# Substitutions in a nanobody directed at a Desulfobacter acetyltransferase

A tryptophan projecting from a helix was the most distinctive residue of the site, which also included a neighbouring strand and several lysines and arginines. The target was [ribosomal protein bS18]-alanine N-acetyltransferase from Desulfobacter sp., or possibly one domain of it.

Target sequence: MSNDNARNYAVRHHSPAKSKDIIGYICYRVFSDKMHILKVAVALEWRGKGIASWLINACLKRTVKIGVGAAFLEVRCSSISAVKLYLKLGFDIVEKRKNYYLNPKEDASVMTRTLKEES

Starting nanobody: QVQLVETGGGSVQAGDSLTLSCAASERISSDDPIGWYRQVPGKEREPVAALFGGGGGTNYADSVEGRFTISRDNAKNTMYLRMSSLKPEDTAVYYCAAGRLSSDDGIDLYWGQGTQVTVSS

Structure prediction before any mutation:
Amino acid sequence: MSNDNARNYAVRHHSPAKSKDIIGYICYRVFSDKMHILKVAVALEWRGKGIASWLINACLKRTVKIGVGAAFLEVRCSSISAVKLYLKLGFDIVEKRKNYYLNPKEDASVMTRTLKEES
Amino acid sequence: QVQLVETGGGSVQAGDSLTLSCAASERISSDDPIGWYRQVPGKEREPVAALFGGGGGTNYADSVEGRFTISRDNAKNTMYLRMSSLKPEDTAVYYCAAGRLSSDDGIDLYWGQGTQVTVSS
């Protein structure tokens, strides 16, 4: 079952000995001129290899082509590596939402990036 | 299916420079991301540099910051890694990688076969 408003964008690894493997994906929505990143996942054996960076940048580039001017997301404030990743990708922390997450309760950092059309 | 072939590897002394080249068998759009990875035997392949097409910028591993430069020549369908101030710890097999953007469903990731770089102290 899928969310009708959510979209997925996957990275597939092509191996001569095997069919393609999905090694990461991004789930997001677009409404108005904004993109909301809902989830980024990378297979355990592929973590630390920059796959998330490839995925996020490719997805942002496609959404810019359809008129999206900004992307935003929430991360747990304690997720230091995720925050560092998004900072390196040009996102800025713009807000903290108290008790946004449950199980366990935790504040979220809201991060945004303005998207520019490039040629 | 895209094939990537690396050249330019070899043995050099610490402090030297090398430029690696990676030729693609099919056209890689200026919008498609490219990257370089490296692997030391017994360790996992690690990212070195990435160039995100269409003004998405570059990322470099901290260990190569300021010393390595990724670039591409779209007319030659070739990507490059210029490596300067090489250190013995840069010794590894270097792999190029390219993502081909598909329509709405993702990126297809392709790898080269690798080229050896050996840096002697």

All structures and outcomes were computed rather than measured, and real binding may differ. Residues are numbered sequentially along each chain, not by an antibody scheme.

In the starting model, binder Pro33, Phe52, Ala97 and Leu109 surrounded the target's Trp54. CDR3 paired with the target strand from Ala10 to His14, while the framework met target Lys49.

1. Gly53→Tyr, in CDR2, was predicted to be harmless but no improvement. The glycine backbone had hydrogen-bonded to target Lys61, whereas the tyrosine rested against that lysine and bonded through its backbone to target Asn57. The exchange appeared even, and the starting design remained the running best.

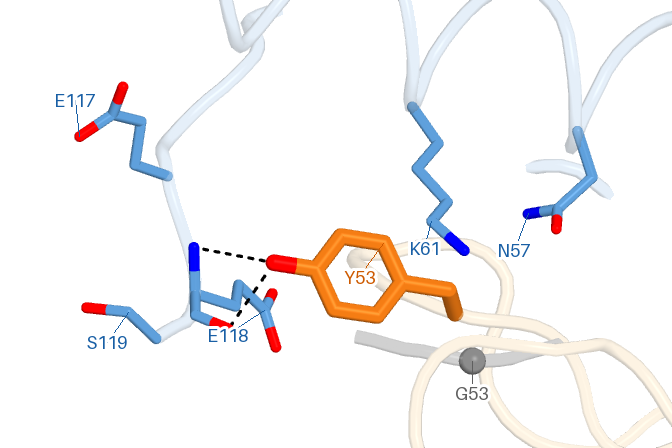
Gly53→Tyr near target Asn57 and Lys61, with the old residue in gray, the new in orange and target residues in blue. The close-ups each come from a single predicted structure, whose polar contacts are dashed; the description keeps to bonds found in a majority of the models.

2. The variant combining Ile34→Leu, Gly56→Glu and Leu101→Ile, one in each CDR, underperformed in silico. The original residues had only grazed the target: Ile34 at Trp54, Gly56 at Asn57, and Leu101 at Tyr9, Ala58 and Arg62. The variant could not be placed reliably, and no single substitution could be blamed.

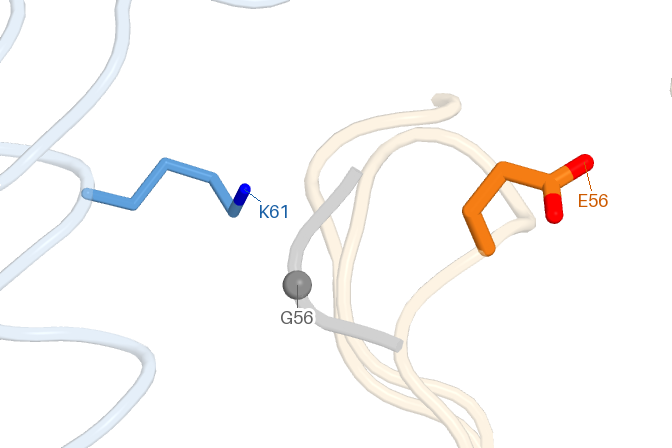
Gly56→Glu near target Lys61, with the variant laid onto the earlier design's pose.

3. Ile34→Leu alone was expected to reduce affinity. The CDR1 isoleucine had hardly met target Trp54, yet with leucine the binding arrangement became uncertain. So marginal a contact did not explain the loss; the β-branched side chain may have supported the nanobody's own structure.

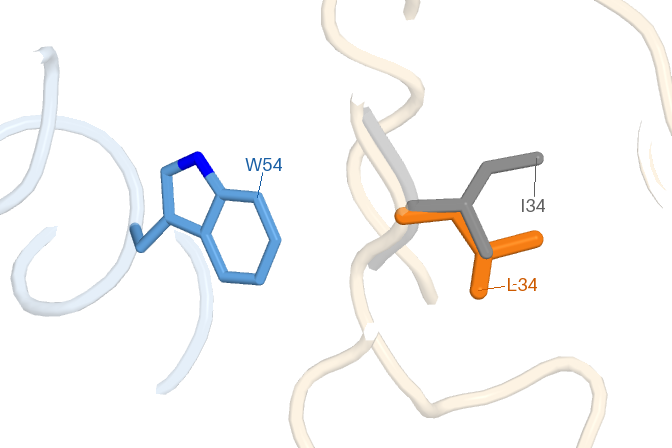
Ile34→Leu beside target Trp54.

4. With Asp31→Leu in CDR1, computed binding went down sharply. The aspartate had lain against target Lys61 and formed a salt bridge with Lys65, and no dependable complex emerged without it. These helical lysines probably favored an acidic partner over an uncharged one of similar size.

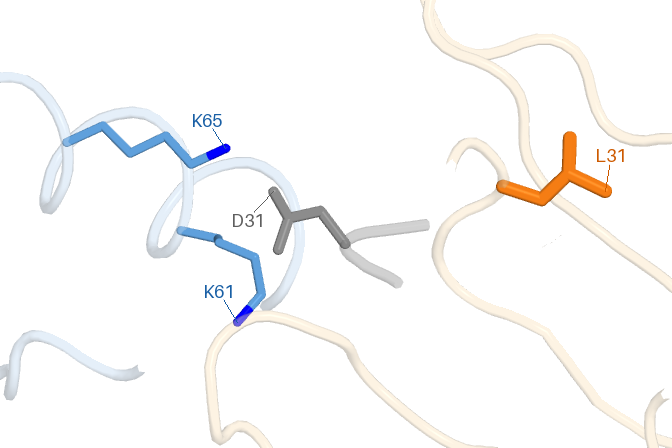
Asp31→Leu near target Lys61 and Lys65, with the variant superimposed on the earlier pose.

5. Gly99→Leu, in CDR3, was expected to enhance affinity and gave a new running best. Glycine had scarcely reached target Trp54, but leucine packed against it, plausibly filling a hydrophobic gap beside the indole ring. Binder Tyr37 and Ala50 also gained packing against Trp54, and binder Leu101 against target Arg62, although the bond from binder Gly53 to target Lys61 disappeared.

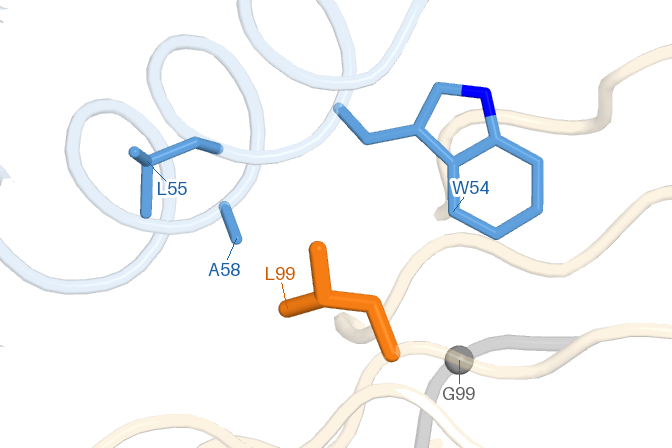
Gly99→Leu among target Trp54, Leu55 and Ala58.

6. Ile107→Ala, in CDR3, was predicted to be helpful and was carried forward. Alanine preserved the backbone bonds to target Ala10 and Arg12 and the contact with Val11, but gave up Tyr9 and Leu55. Binder Leu101 and Leu99, respectively, took over those two contacts, suggesting that the smaller side chain let its neighbours settle closer.

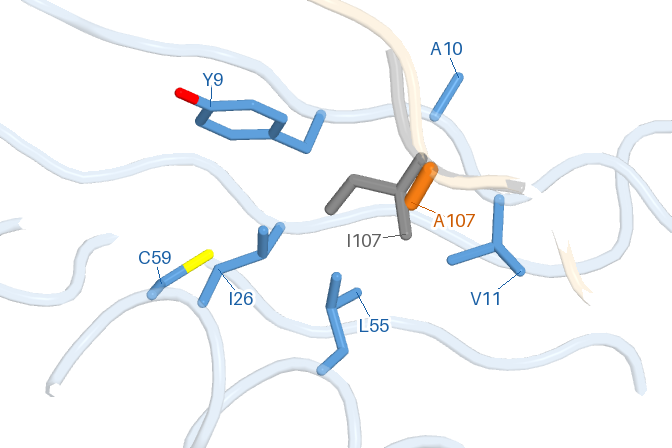
Ile107→Ala near target Tyr9, Ala10, Val11 and Leu55.

7. A variant carrying Ala98→Glu, Leu99→Gly and Asp104→Met in CDR3 was expected to be a much weaker binder. Leu99 had covered target Trp54 and Leu55, Ala98 had brushed Trp54, and Asp104 had lacked a consistent partner. No trustworthy placement was found for the variant. Removing the leucine and adding charge near the tryptophan were both plausible causes.

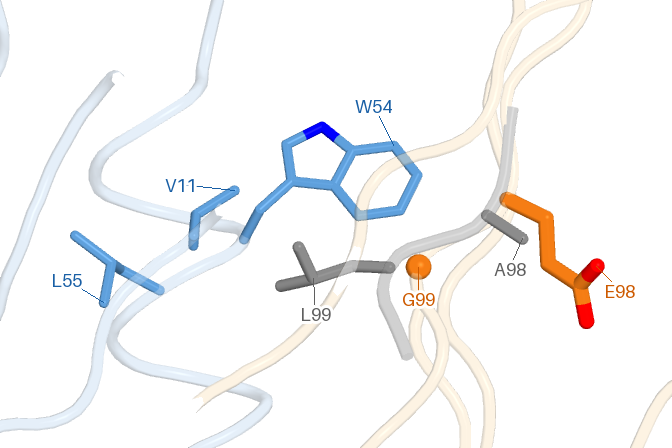
Leu99→Gly and Ala98→Glu near target Val11, Trp54 and Leu55.

8. Computed binding went up with Gly106→Tyr in CDR3, which joined the running best. Where glycine had only skimmed target Tyr9, Ala10 and Arg12, tyrosine lay against the latter two. Its ring presumably added useful surface over the strand, as aromatic faces pack well against arginine.

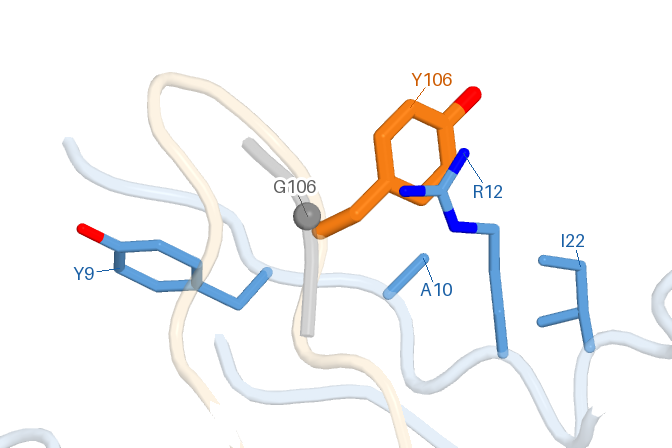
Gly106→Tyr beside target Tyr9, Ala10, Arg12 and Ile22.

9. At the same position, Tyr106→Asp was predicted to be harmful. Aspartate replaced the packing against target Ala10 and Arg12 with a salt bridge to Arg12. However, binder Asp108 lost its own bridge to that arginine, and binder Asp105 its backbone bond to Ala10. The new charge seemed to compete with an existing one, and tyrosine was retained.

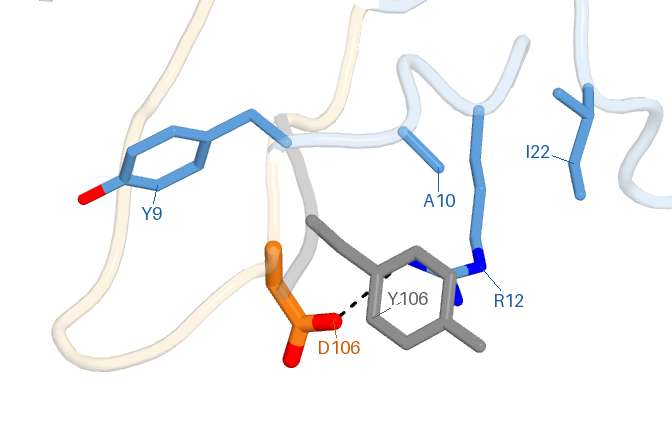
Tyr106→Asp beside target Tyr9, Ala10, Arg12 and Ile22.

10. Ser102→Asp, in CDR3, left computed binding essentially unchanged and was not kept. Serine had by now only glancing contact with target Tyr9, Arg12 and Arg62, and aspartate found no lasting partner. A new salt bridge between binder Asp32 and target Arg62 brought no net benefit.

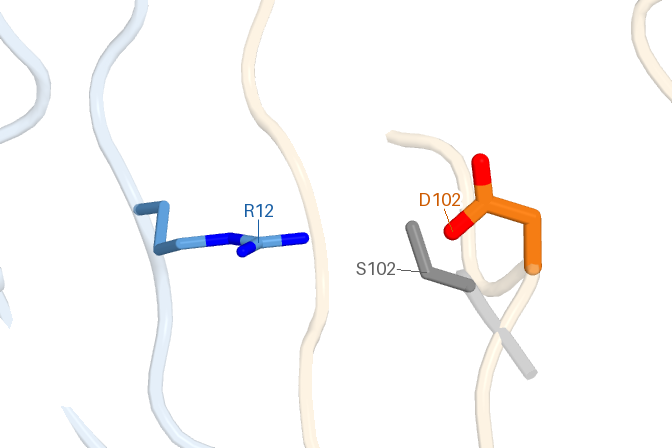
Ser102→Asp near target Arg12.

11. Ala97→Asp, at the base of CDR3, was expected to reduce affinity greatly. The alanine methyl group had sat against target Trp54, and with aspartate the model found no convincing complex. Burying a carboxylate beside the indole would probably have carried a heavy desolvation cost.

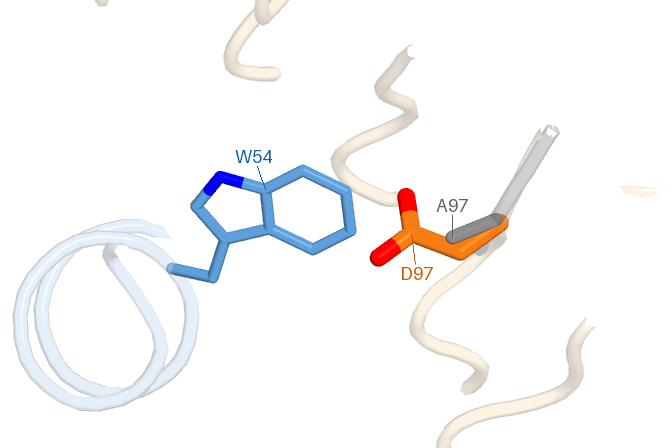
Ala97→Asp beside target Trp54, with the variant overlaid on the earlier pose.

12. The CDR3 substitution Asp108→Leu underperformed markedly in silico. Aspartate had formed a salt bridge with target Arg12 and a hydrogen bond with His14, whereas leucine hardly reached either. Backbone bonds from binder Arg45 and Gly53 to target Lys49 and Asn57 also vanished. This polar face of the strand appeared to suit a carboxylate.

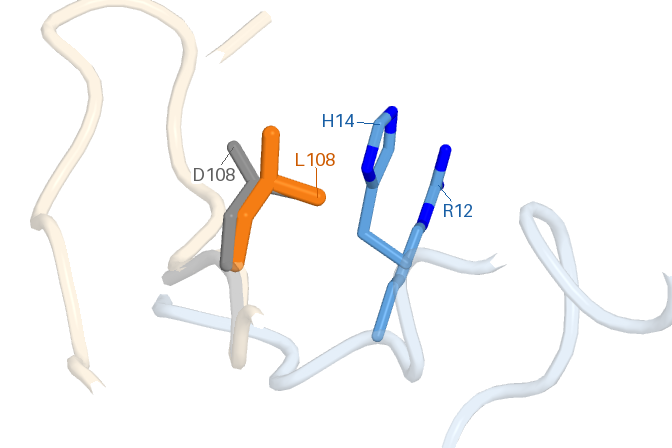
Asp108→Leu facing target Arg12 and His14.

13. Together, Asp105→Glu, Tyr106→Asn and Leu109→Thr in CDR3 were predicted to be very harmful. Backbone pairing survived, and Glu105 added contact with target Asn8. Asn106, however, no longer covered target Ala10, and Thr109 traded packing against target His13 and Trp54 for extra hydrogen bonds to the strand. Lost nonpolar contact may have outweighed these gains, though the individual effects were not separated.

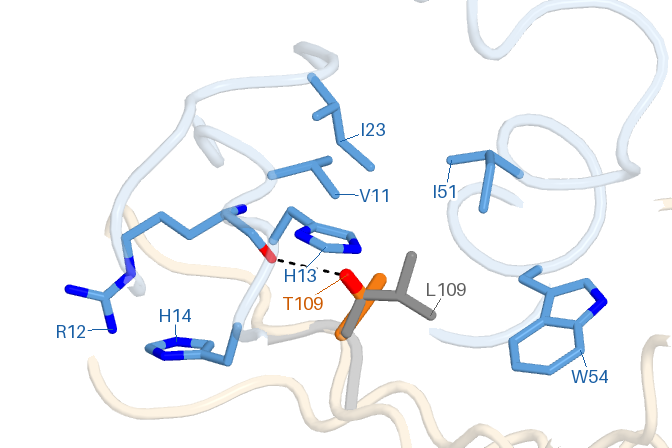
Leu109→Thr near target Arg12, His13, His14 and Trp54.

14. Computed binding fell steeply with Leu101→Tyr, Ser103→Ala and Leu109→Met in CDR3. Tyr101 kept target Ala58 and Arg62 but lost Tyr9 and Cys59, Met109 exchanged target His13 for Ile51, and Ala103 lost a faint contact with Arg62. Binder Ala97 and Leu99 also ceased to pack against target Trp54 and Leu55, respectively. The combination seemed to disturb the hydrophobic centre of the interface.

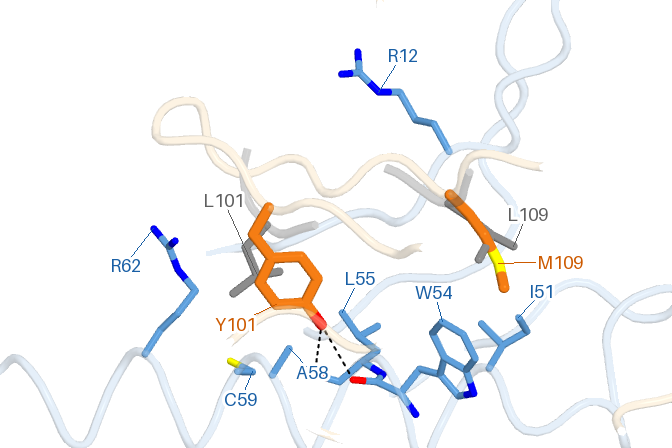
Leu109→Met and Leu101→Tyr near target Ile51, Trp54, Ala58, Cys59 and Arg62.

15. The CDR3 variant with Leu101→Phe, Ser103→Gly and Ala107→Ile was expected to be a stronger binder and became the running best. Phe101 retained all of leucine's target partners (Tyr9, Ala58, Cys59 and Arg62), the restored Ile107 regained target Tyr9 and Leu55, and Gly103 merely brushed Tyr9. Binder Ser102 and Trp111 gained hydrogen bonds to target Arg12 and His14, respectively. Fuller packing between strand and helix was a reasonable explanation, but the credit belonged to the combination.

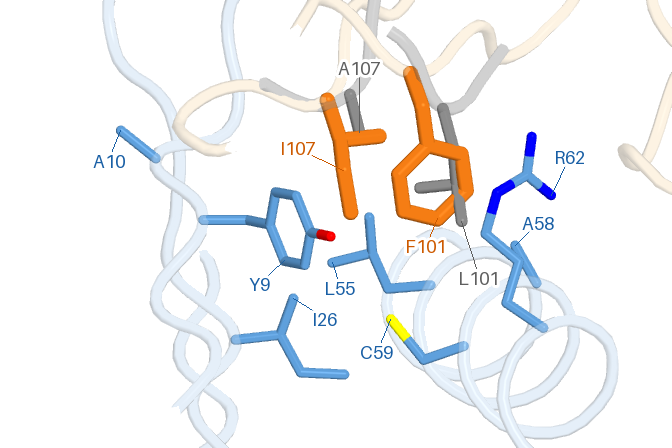
Ala107→Ile and Leu101→Phe among target Tyr9, Leu55, Ala58, Cys59 and Arg62.

16. Ile34→Phe, Gly54→Ser and Asp108→Leu, spread across the three CDRs, together underperformed the running best in silico. Phe34 still only grazed target Trp54, and Ser54 kept the backbone bond to target Lys61. Leu108 touched target His14 but lost the hydrogen bond to it and the salt bridge to Arg12. That loss was the likeliest cause, given variant 12.

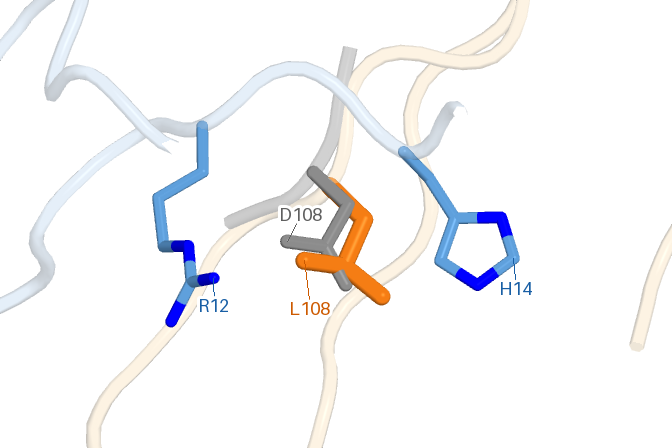
Asp108→Leu next to target Arg12 and His14.

Variant 15 was the best design overall, with a confidently modelled interface and far better predicted binding than the start. It carried Gly99→Leu, Leu101→Phe, Ser103→Gly and Gly106→Tyr, with position 107 back at isoleucine.

Final sequence: QVQLVETGGGSVQAGDSLTLSCAASERISSDDPIGWYRQVPGKEREPVAALFGGGGGTNYADSVEGRFTISRDNAKNTMYLRMSSLKPEDTAVYYCAALRFSGDDYIDLYWGQGTQVTVSS

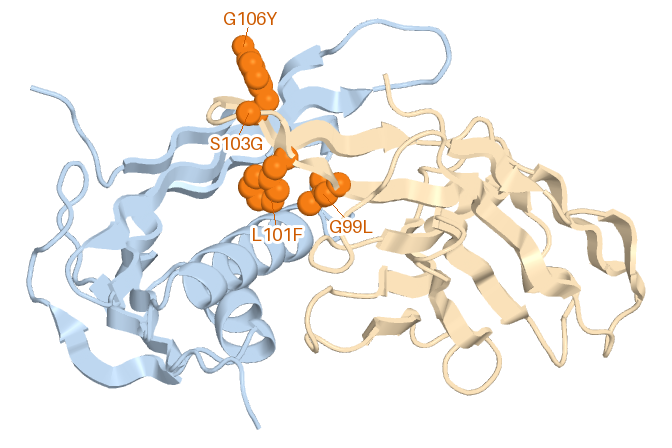
The final complex, with the target in pale blue, the binder in pale orange and side chains that differ from the start as orange spheres.

The predictions favored a binder that enclosed target Trp54 in nonpolar and aromatic side chains, notably a small Ala97 and a larger Leu99, alongside Pro33, Tyr37, Ala50 and Phe52. Between the target's strand and helix they favored hydrophobic residues at binder positions 101, 107 and 109, with either alanine or isoleucine serving at 107 depending on its neighbours. Along the strand, the preferred design kept its backbone pairing, an aromatic ring at 106 and an aspartate at 108 facing target Arg12 and His14. Binder Asp31 supplied the partner for target Lys65.

The predictions argued against replacing either of those aspartates with leucine, placing an acid at 97 or 106, or exchanging Ile34 for leucine. Tyrosine at 101 and threonine or methionine at 109 also warranted caution, although each was examined only in combination.